Researcher: The target is a DUF4268 domain-containing protein from Gammaproteobacteria: MPLSQTTDKITIATGRSLQSWFDFLTAHQAGNLNHQQIAALLKSQPGVSDWWAQSLTVKFEQHLGKRQPGQDCSGQFKLSVNKTLSGKLDEALTLWLQAVAGIQSFNQVQLKTQPRVSQTEKWRYWRCELADGSRLALHIQQKATDKVALSLQHEQLTTAEELEQWRSFWKTALPLLLSQAGVK

The starting minibinder is: SEEEVMERILRQLDELITRGIVESLEYFGRFLDADGEPDEAAVRRYFKDEDDLEDFAEFLEYFLSQ

This is the structural model for those sequences.
């Protein structure tokens, strides 16, 4: 039997639905409590693990703040997609620049600005703006002698639907771009 | 993939440490090694499949967006 969505997972794991937990928290006036107090209240209930107490607290705080997942305090949305590569900062930056060389659009949205590169000793940073008003930033960090982490952040998205469409796009496109550039 | 989500989580933890956010939530410390660095084995103690890891990544993103 297929499990539906997050609601079924919460019910199976904790014995109560997400809405039932929200009703419980509202009845205890948890809107007046800080994060740790809400988590402690939830943890006191049968069947609530440390993890579920934390997860339900975040979901409740998002509910109170009228935020959607991925939404910042200005009402805009952002996402990140990450990849780890072997090598050094400058090699990874070169690979990324090769991967995006000549690209005029992502997901059929045109670049508005030419990409800019900046760096510190520990970071390589690439960013550009898209015609829809959103922004891309790629951060590269040296994690170990032969391991770098790339984080692609897409910010200033306007709707949750846009966010999920872009998340799906980048989850496919980022590793593909890096893989194709590495074959050179 | 689970590997890609795990790498995102480790980077998110590193960012939270760099921003000083970890000190505001004691629960977070369980995902660090003795040197205070993100620890994949520690994360896998709690989150074993991609769906659980995605949920944890969203949890971490909440704190990064504050």
């Amino acid at each position: 039997m297929p499990l539906s969505q997050t609601t079924d997972k919460i019910t199976i794991a904790t014995g109560r639905s997400l809405q039932s937990w929200f009703d419980f928290l509202t009845a205890h006036q948890a809107g007046n409590l800080n994060h740790q107090q809400i988590a402690a209240l939830l943890k006191s209930q049968p069947g609530v693990s440390d993890w579920w107490a934390q997860s339900l607290t975040v979901k409740f705080e998002q509910h109170l703040g009228k935020r959607q997942p991925g939404q910042d305090c200005s009402g805009q949305f952002k996402l990140s997609v990450n990849k780890t590569l072997s090598g050094k900062l400058d090699e990874a930056l070169t690979l990324w620049l090769q991967a995006v060389a000549g690209i005029q659009s992502f997901n059929q949205v045109q670049l508005k600005t030419q990409p800019r590169v900046s760096q510190t000793e520990k970071w390589r940073y690439w960013r550009c703006e898209l015609a829809d008003g959103s922004r891309l930033a790629l951060h590269i960090q040296q994690k170990a002698t032969d391991k770098v982490a790339l984080s692609l952040q897409h910010e200033q998205l306007t709707t949750a639907e846009e966010l999920e469409q872009w998340r799906s796009f980048w989850k496919t496109a980022l590793p593909l771009l890096l893989s194709q550039a590495g074959v050179k | 993939s689970e590997e890609e989500v795990m790498e995102r989580i480790l980077r998110q933890l590193d960012e939270l440490i760099t921003r000083g956010i970890v000190e505001s939530l004691e629960y977070f410390g369980r995902f660090l090694d003795a040197d205070g660095e993100p620890d994949e084995a520690a994360v896998r103690r709690y989150f074993k499949d991609e769906d659980d890891l995605e949920d944890f990544a969203e949890f971490l993103e909440y704190f990064l967006s504050q």

Modeller: All structures and binding effects here are computed, and would need experiments to confirm them.

Researcher: Does the binder's Y62F variant bind less well than the start?

Modeller: Yes, it is predicted to bind far less well. Y62, in binder helix 4, lies against target V58, E61 and Q62 and hydrogen-bonds to that glutamate. Phenylalanine keeps the ring but lacks the hydroxyl, and no reliable pose emerges, suggesting that the hydrogen bond matters.

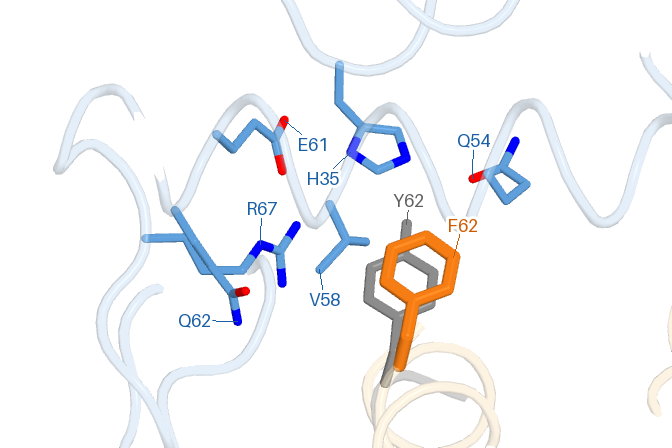
Y62F near target V58, E61 and Q62, with the old side chain gray, the new one orange and target residues blue. Throughout, dashed lines are the polar contacts of just the one model drawn; a bond that most other predictions lack is treated as absent in the text.

Researcher: What impact does F59V have?

Modeller: Predicted binding strength drops sharply. F59, also in helix 4, rests on target W51, Q54 and V58. Valine is probably too short to span them, and the binder's placement becomes uncertain.

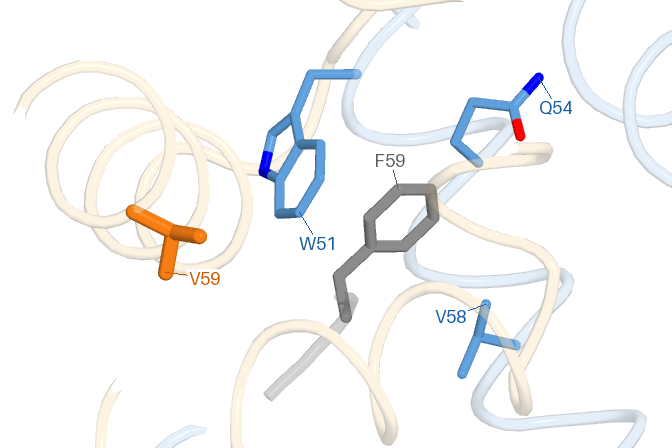
F59V laid onto the earlier pose, with target W51, Q54 and V58.

Researcher: Do E54S, F59L and E61D together favour or disfavour binding?

Modeller: They strongly disfavour it in the prediction. Within binder helix 4, E54 has no steady contact, F59 supplies ring packing, and E61 forms a salt bridge with target K78. Removing the ring or shortening the acid could explain the unresolved pose, but their effects cannot be separated here.

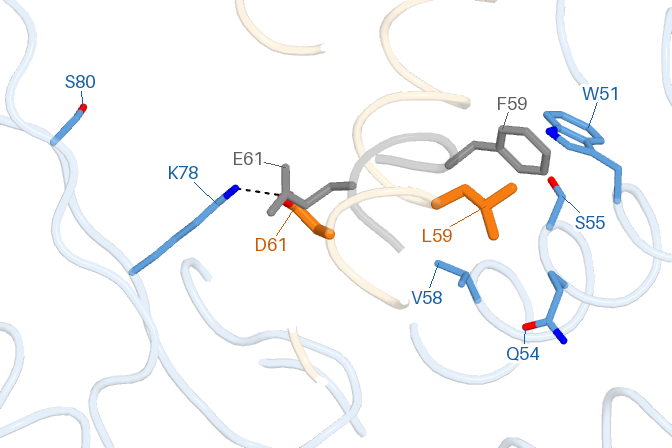
F59L and E61D near target W51, Q54, V58 and K78.

Researcher: Is D55L predicted to strengthen or weaken binding?

Modeller: To weaken it greatly. D55 in helix 4 pairs with the positive charge of target K9. Leucine cannot form that salt bridge, which may be why no dependable pose appears.

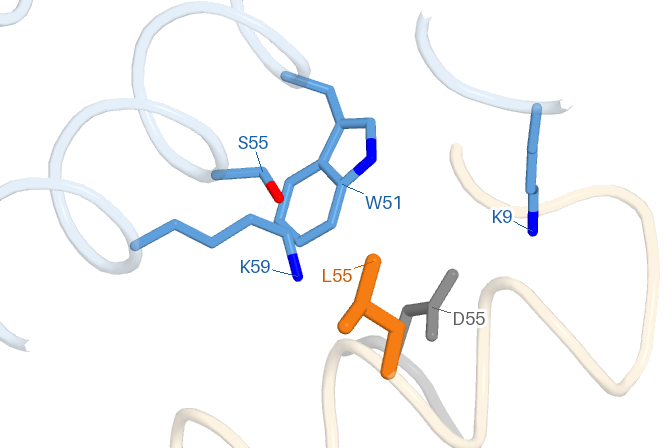
D55L laid onto the earlier pose, near target K9 and W51.

Researcher: Does a variant with E7S, D55M and F59Q bind less well?

Modeller: Yes, far less well by prediction, with no settled placement. E7 in helix 1 has no lasting target contact. The other edits remove the charge facing target K9 and the ring against target W51, so either is a likelier cause.

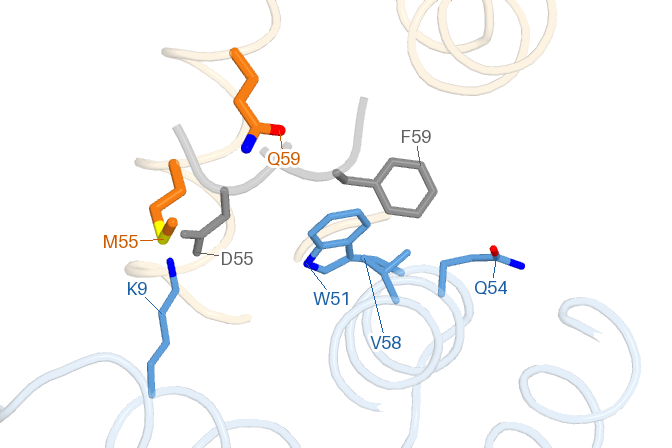
F59Q and D55M laid onto the earlier pose, with target K9, W51, Q54 and V58.

Researcher: How does F56W affect binding strength?

Modeller: Computed binding falls steeply, so the start remains the working design. F56 in helix 4 sits against target W51. With tryptophan the complex is poorly defined, perhaps because the larger ring does not fit.

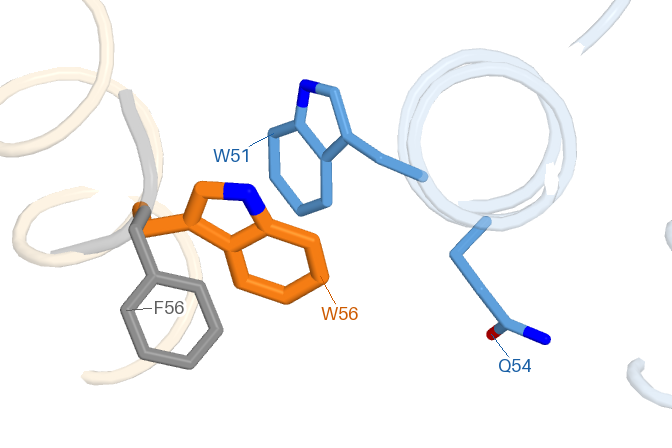
F56W laid onto the earlier pose, with target W51 and Q54.

Researcher: Does E37R favour or disfavour binding?

Modeller: It favours predicted binding and joins the working design. Neither side chain at this loop position steadily touches the target. The pose shifts and binder R11 stops packing against target S151, but the contacts do not explain the gain.

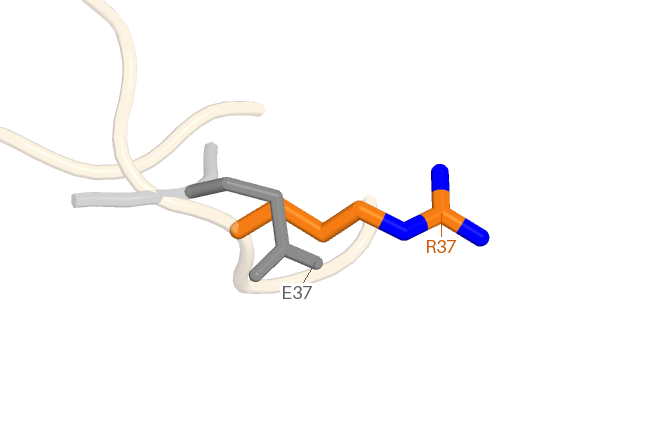
E37R, with no target residue close enough to draw.

Researcher: Is F59L alone expected to strengthen or weaken binding?

Modeller: To weaken it greatly, leaving no trustworthy pose. Leucine is hydrophobic, but its branched shape apparently cannot replace a flat ring against target W51, Q54 and V58.

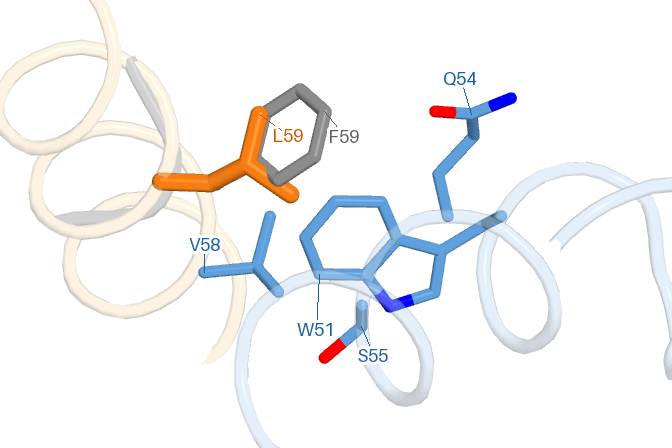
F59L laid onto the earlier pose, with target W51, Q54, S55 and V58.

Researcher: Does E15H bind less well than the working design?

Modeller: Yes, less well in the prediction. E15 in helix 1 has no regular target partner, while histidine grazes target H139 in a shifted pose. So faint a contact does not account for the loss.

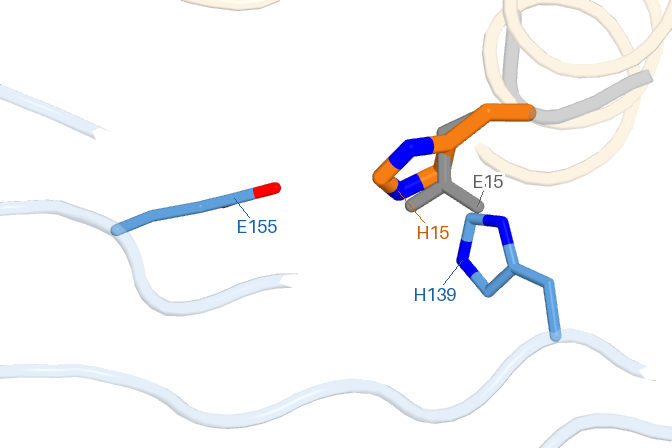
E15H with target H139 and E155, the old binder laid onto the new pose.

Researcher: What is the impact of E26P?

Modeller: Predicted binding strength increases, and the edit is kept. E26, at the start of helix 2, makes no steady contact, whereas proline brushes target Q36. The pose shifts, bringing binder R19 near target K78, normally an unfavourable meeting of like charges. Proline may help by steadying the helix's first turn, though that is an inference.

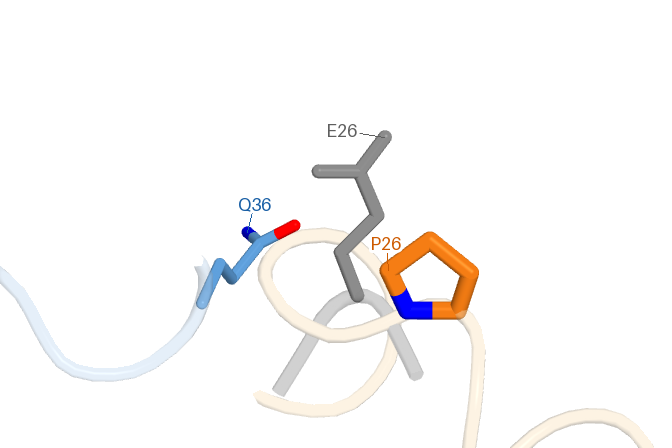
E26P beside target Q36.

Researcher: Do R11Y, D55R and F59I favour or disfavour binding?

Modeller: They heavily disfavour modelled binding, and no clear pose survives. R11 in helix 1 now lies against target W123, and F59 also reaches target S55. Both side chains change, while D55R turns the partner of target K9 positive. Repulsion is plausible, but this round isolates no cause.

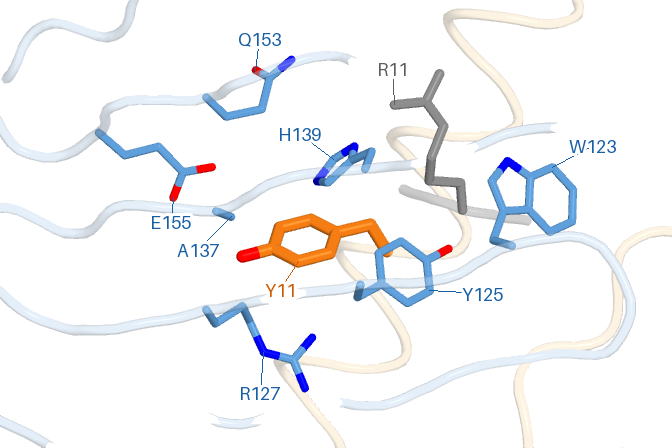
R11Y near target W123, Y125, R127 and H139.

Researcher: Are Y27F, D51E and F59V predicted to strengthen or weaken binding?

Modeller: To weaken it greatly, with the placement again uncertain. Y27 in helix 2 contacts target D50, W51 and Q54, and D51 in helix 4 now forms a salt bridge with target K9. F59V is damaging alone in the starting design, so this round says little about removing Y27's hydroxyl or lengthening D51.

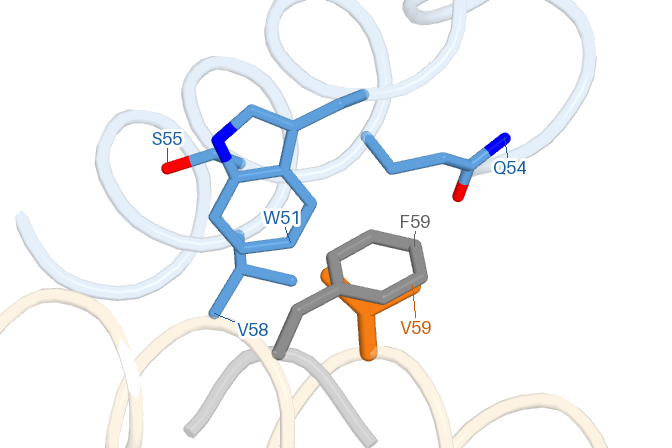
F59V with target W51, Q54, S55 and V58.

Researcher: Does F59M bind less well than the working design?

Modeller: Yes, it is expected to bind less well. Methionine retains contact with target W51, Q54 and S55 but loses V58, and binder D51 loses its bridge to target K9. Its flexible chain seems to mimic the ring only partly.

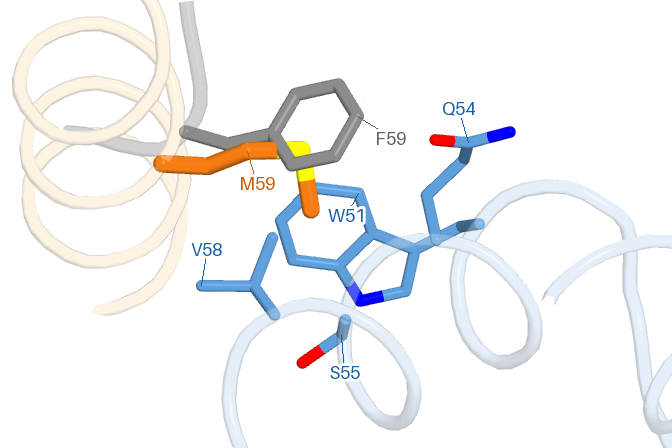
F59M with target W51, Q54, S55 and V58.

Researcher: What does L25T do to binding strength?

Modeller: Predicted strength is about unchanged, and L25 stays. This loop leucine rests against target Q36, which the smaller threonine only skims. The pose shifts and binder Q66 leaves target C73, suggesting neither packing contact is decisive.

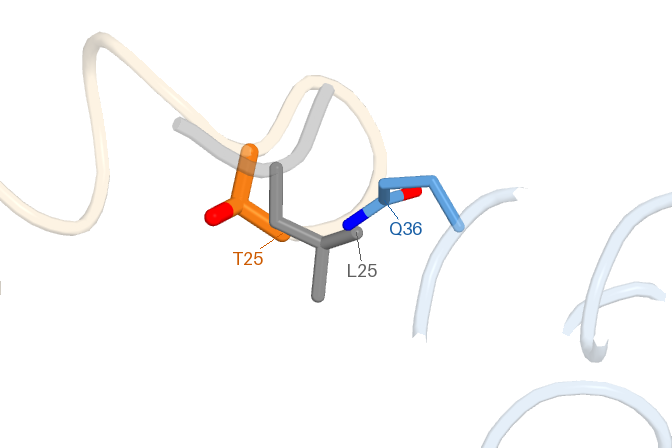
L25T with target Q36, the old binder laid onto the new pose.

Researcher: Does P26L favour or disfavour binding?

Modeller: It strongly disfavours computed binding, and the binder cannot be placed reliably. Proline's light touch on target Q36 hardly explains that. Proline and glutamate both suit a helix's first turn, so leucine may fit this local structure less well than either.

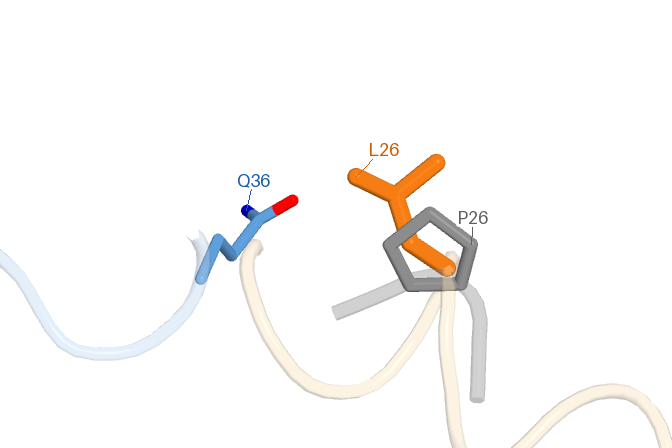
P26L laid onto the earlier pose, with target Q36.

Researcher: Are E4S, R11K and F59W predicted to strengthen or weaken binding?

Modeller: To strengthen it, and all three are kept. Binder position 4, in a loop, has no steady contact before or after, and K11 gives up arginine's contact with target W123. W59 covers target W51, Q54 and V58, though no longer S55, and hydrogen-bonds to the backbone of Q54, which phenylalanine's ring cannot do.

As the pose shifts, binder R19 leaves the like-charged target K78, while packing is lost between binder R30 and target D50, and between binder Q66 and target C73. The new hydrogen bond is a plausible contributor, but no single edit can take the credit.

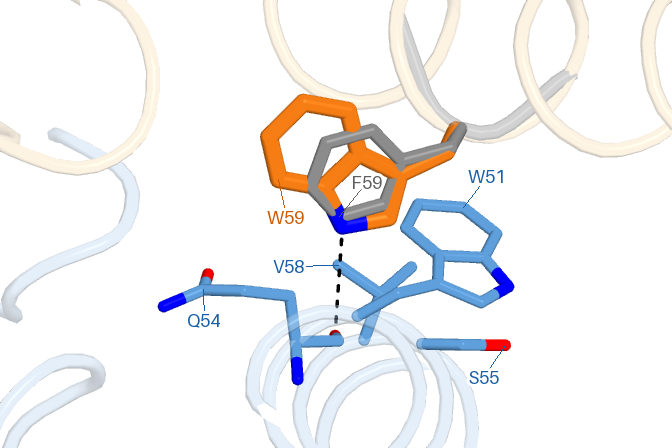
F59W with target W51, Q54, S55 and V58, the old binder laid onto the new pose.

Researcher: Which design ranks best overall?

Modeller: The one carrying E4S, R11K, E26P, E37R and F59W. It is predicted to bind far better than the start, with a confidently modelled interface: SEESVMERILKQLDELITRGIVESLPYFGRFLDADGRPDEAAVRRYFKDEDDLEDFAEWLEYFLSQ

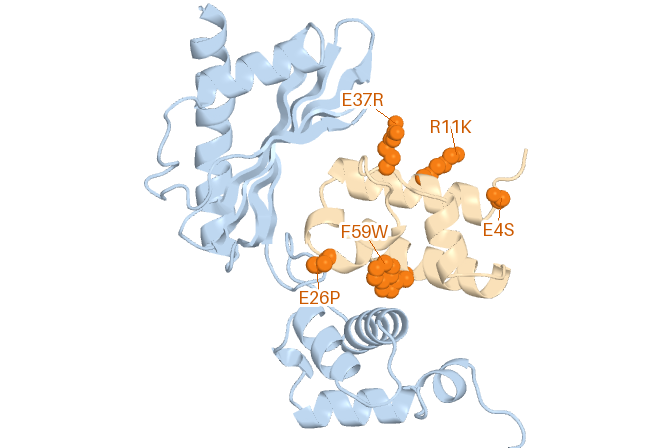
The final complex, with the target pale blue, the binder pale orange and side chains that differ from the start as orange spheres.

Researcher: What does this target want from a binder?

Modeller: The predictions favour aromatic side chains over the helical surface around target W51, Q54 and V58. Binder Y27, F47, F56 and W59 gather around target W51, while binder Y62 and F63 meet target V58. Position 59 does best with a ring, position 56 prefers phenylalanine to tryptophan, and position 62 prefers tyrosine, whose hydroxyl reaches target E61.

Around that core, the favoured design sets binder D51, D52 and D55 against target K9, and binder R30 against target D50. The binder's S24 backbone and L25 side chain meet target Q36. Proline at binder position 26 and arginine at 37 are favoured despite little or no direct contact.

The predictions argue against valine, leucine or methionine at 59, leucine at 26, histidine at 15, extra bulk at 56, and giving up the acid at 55 or the hydroxyl at 62.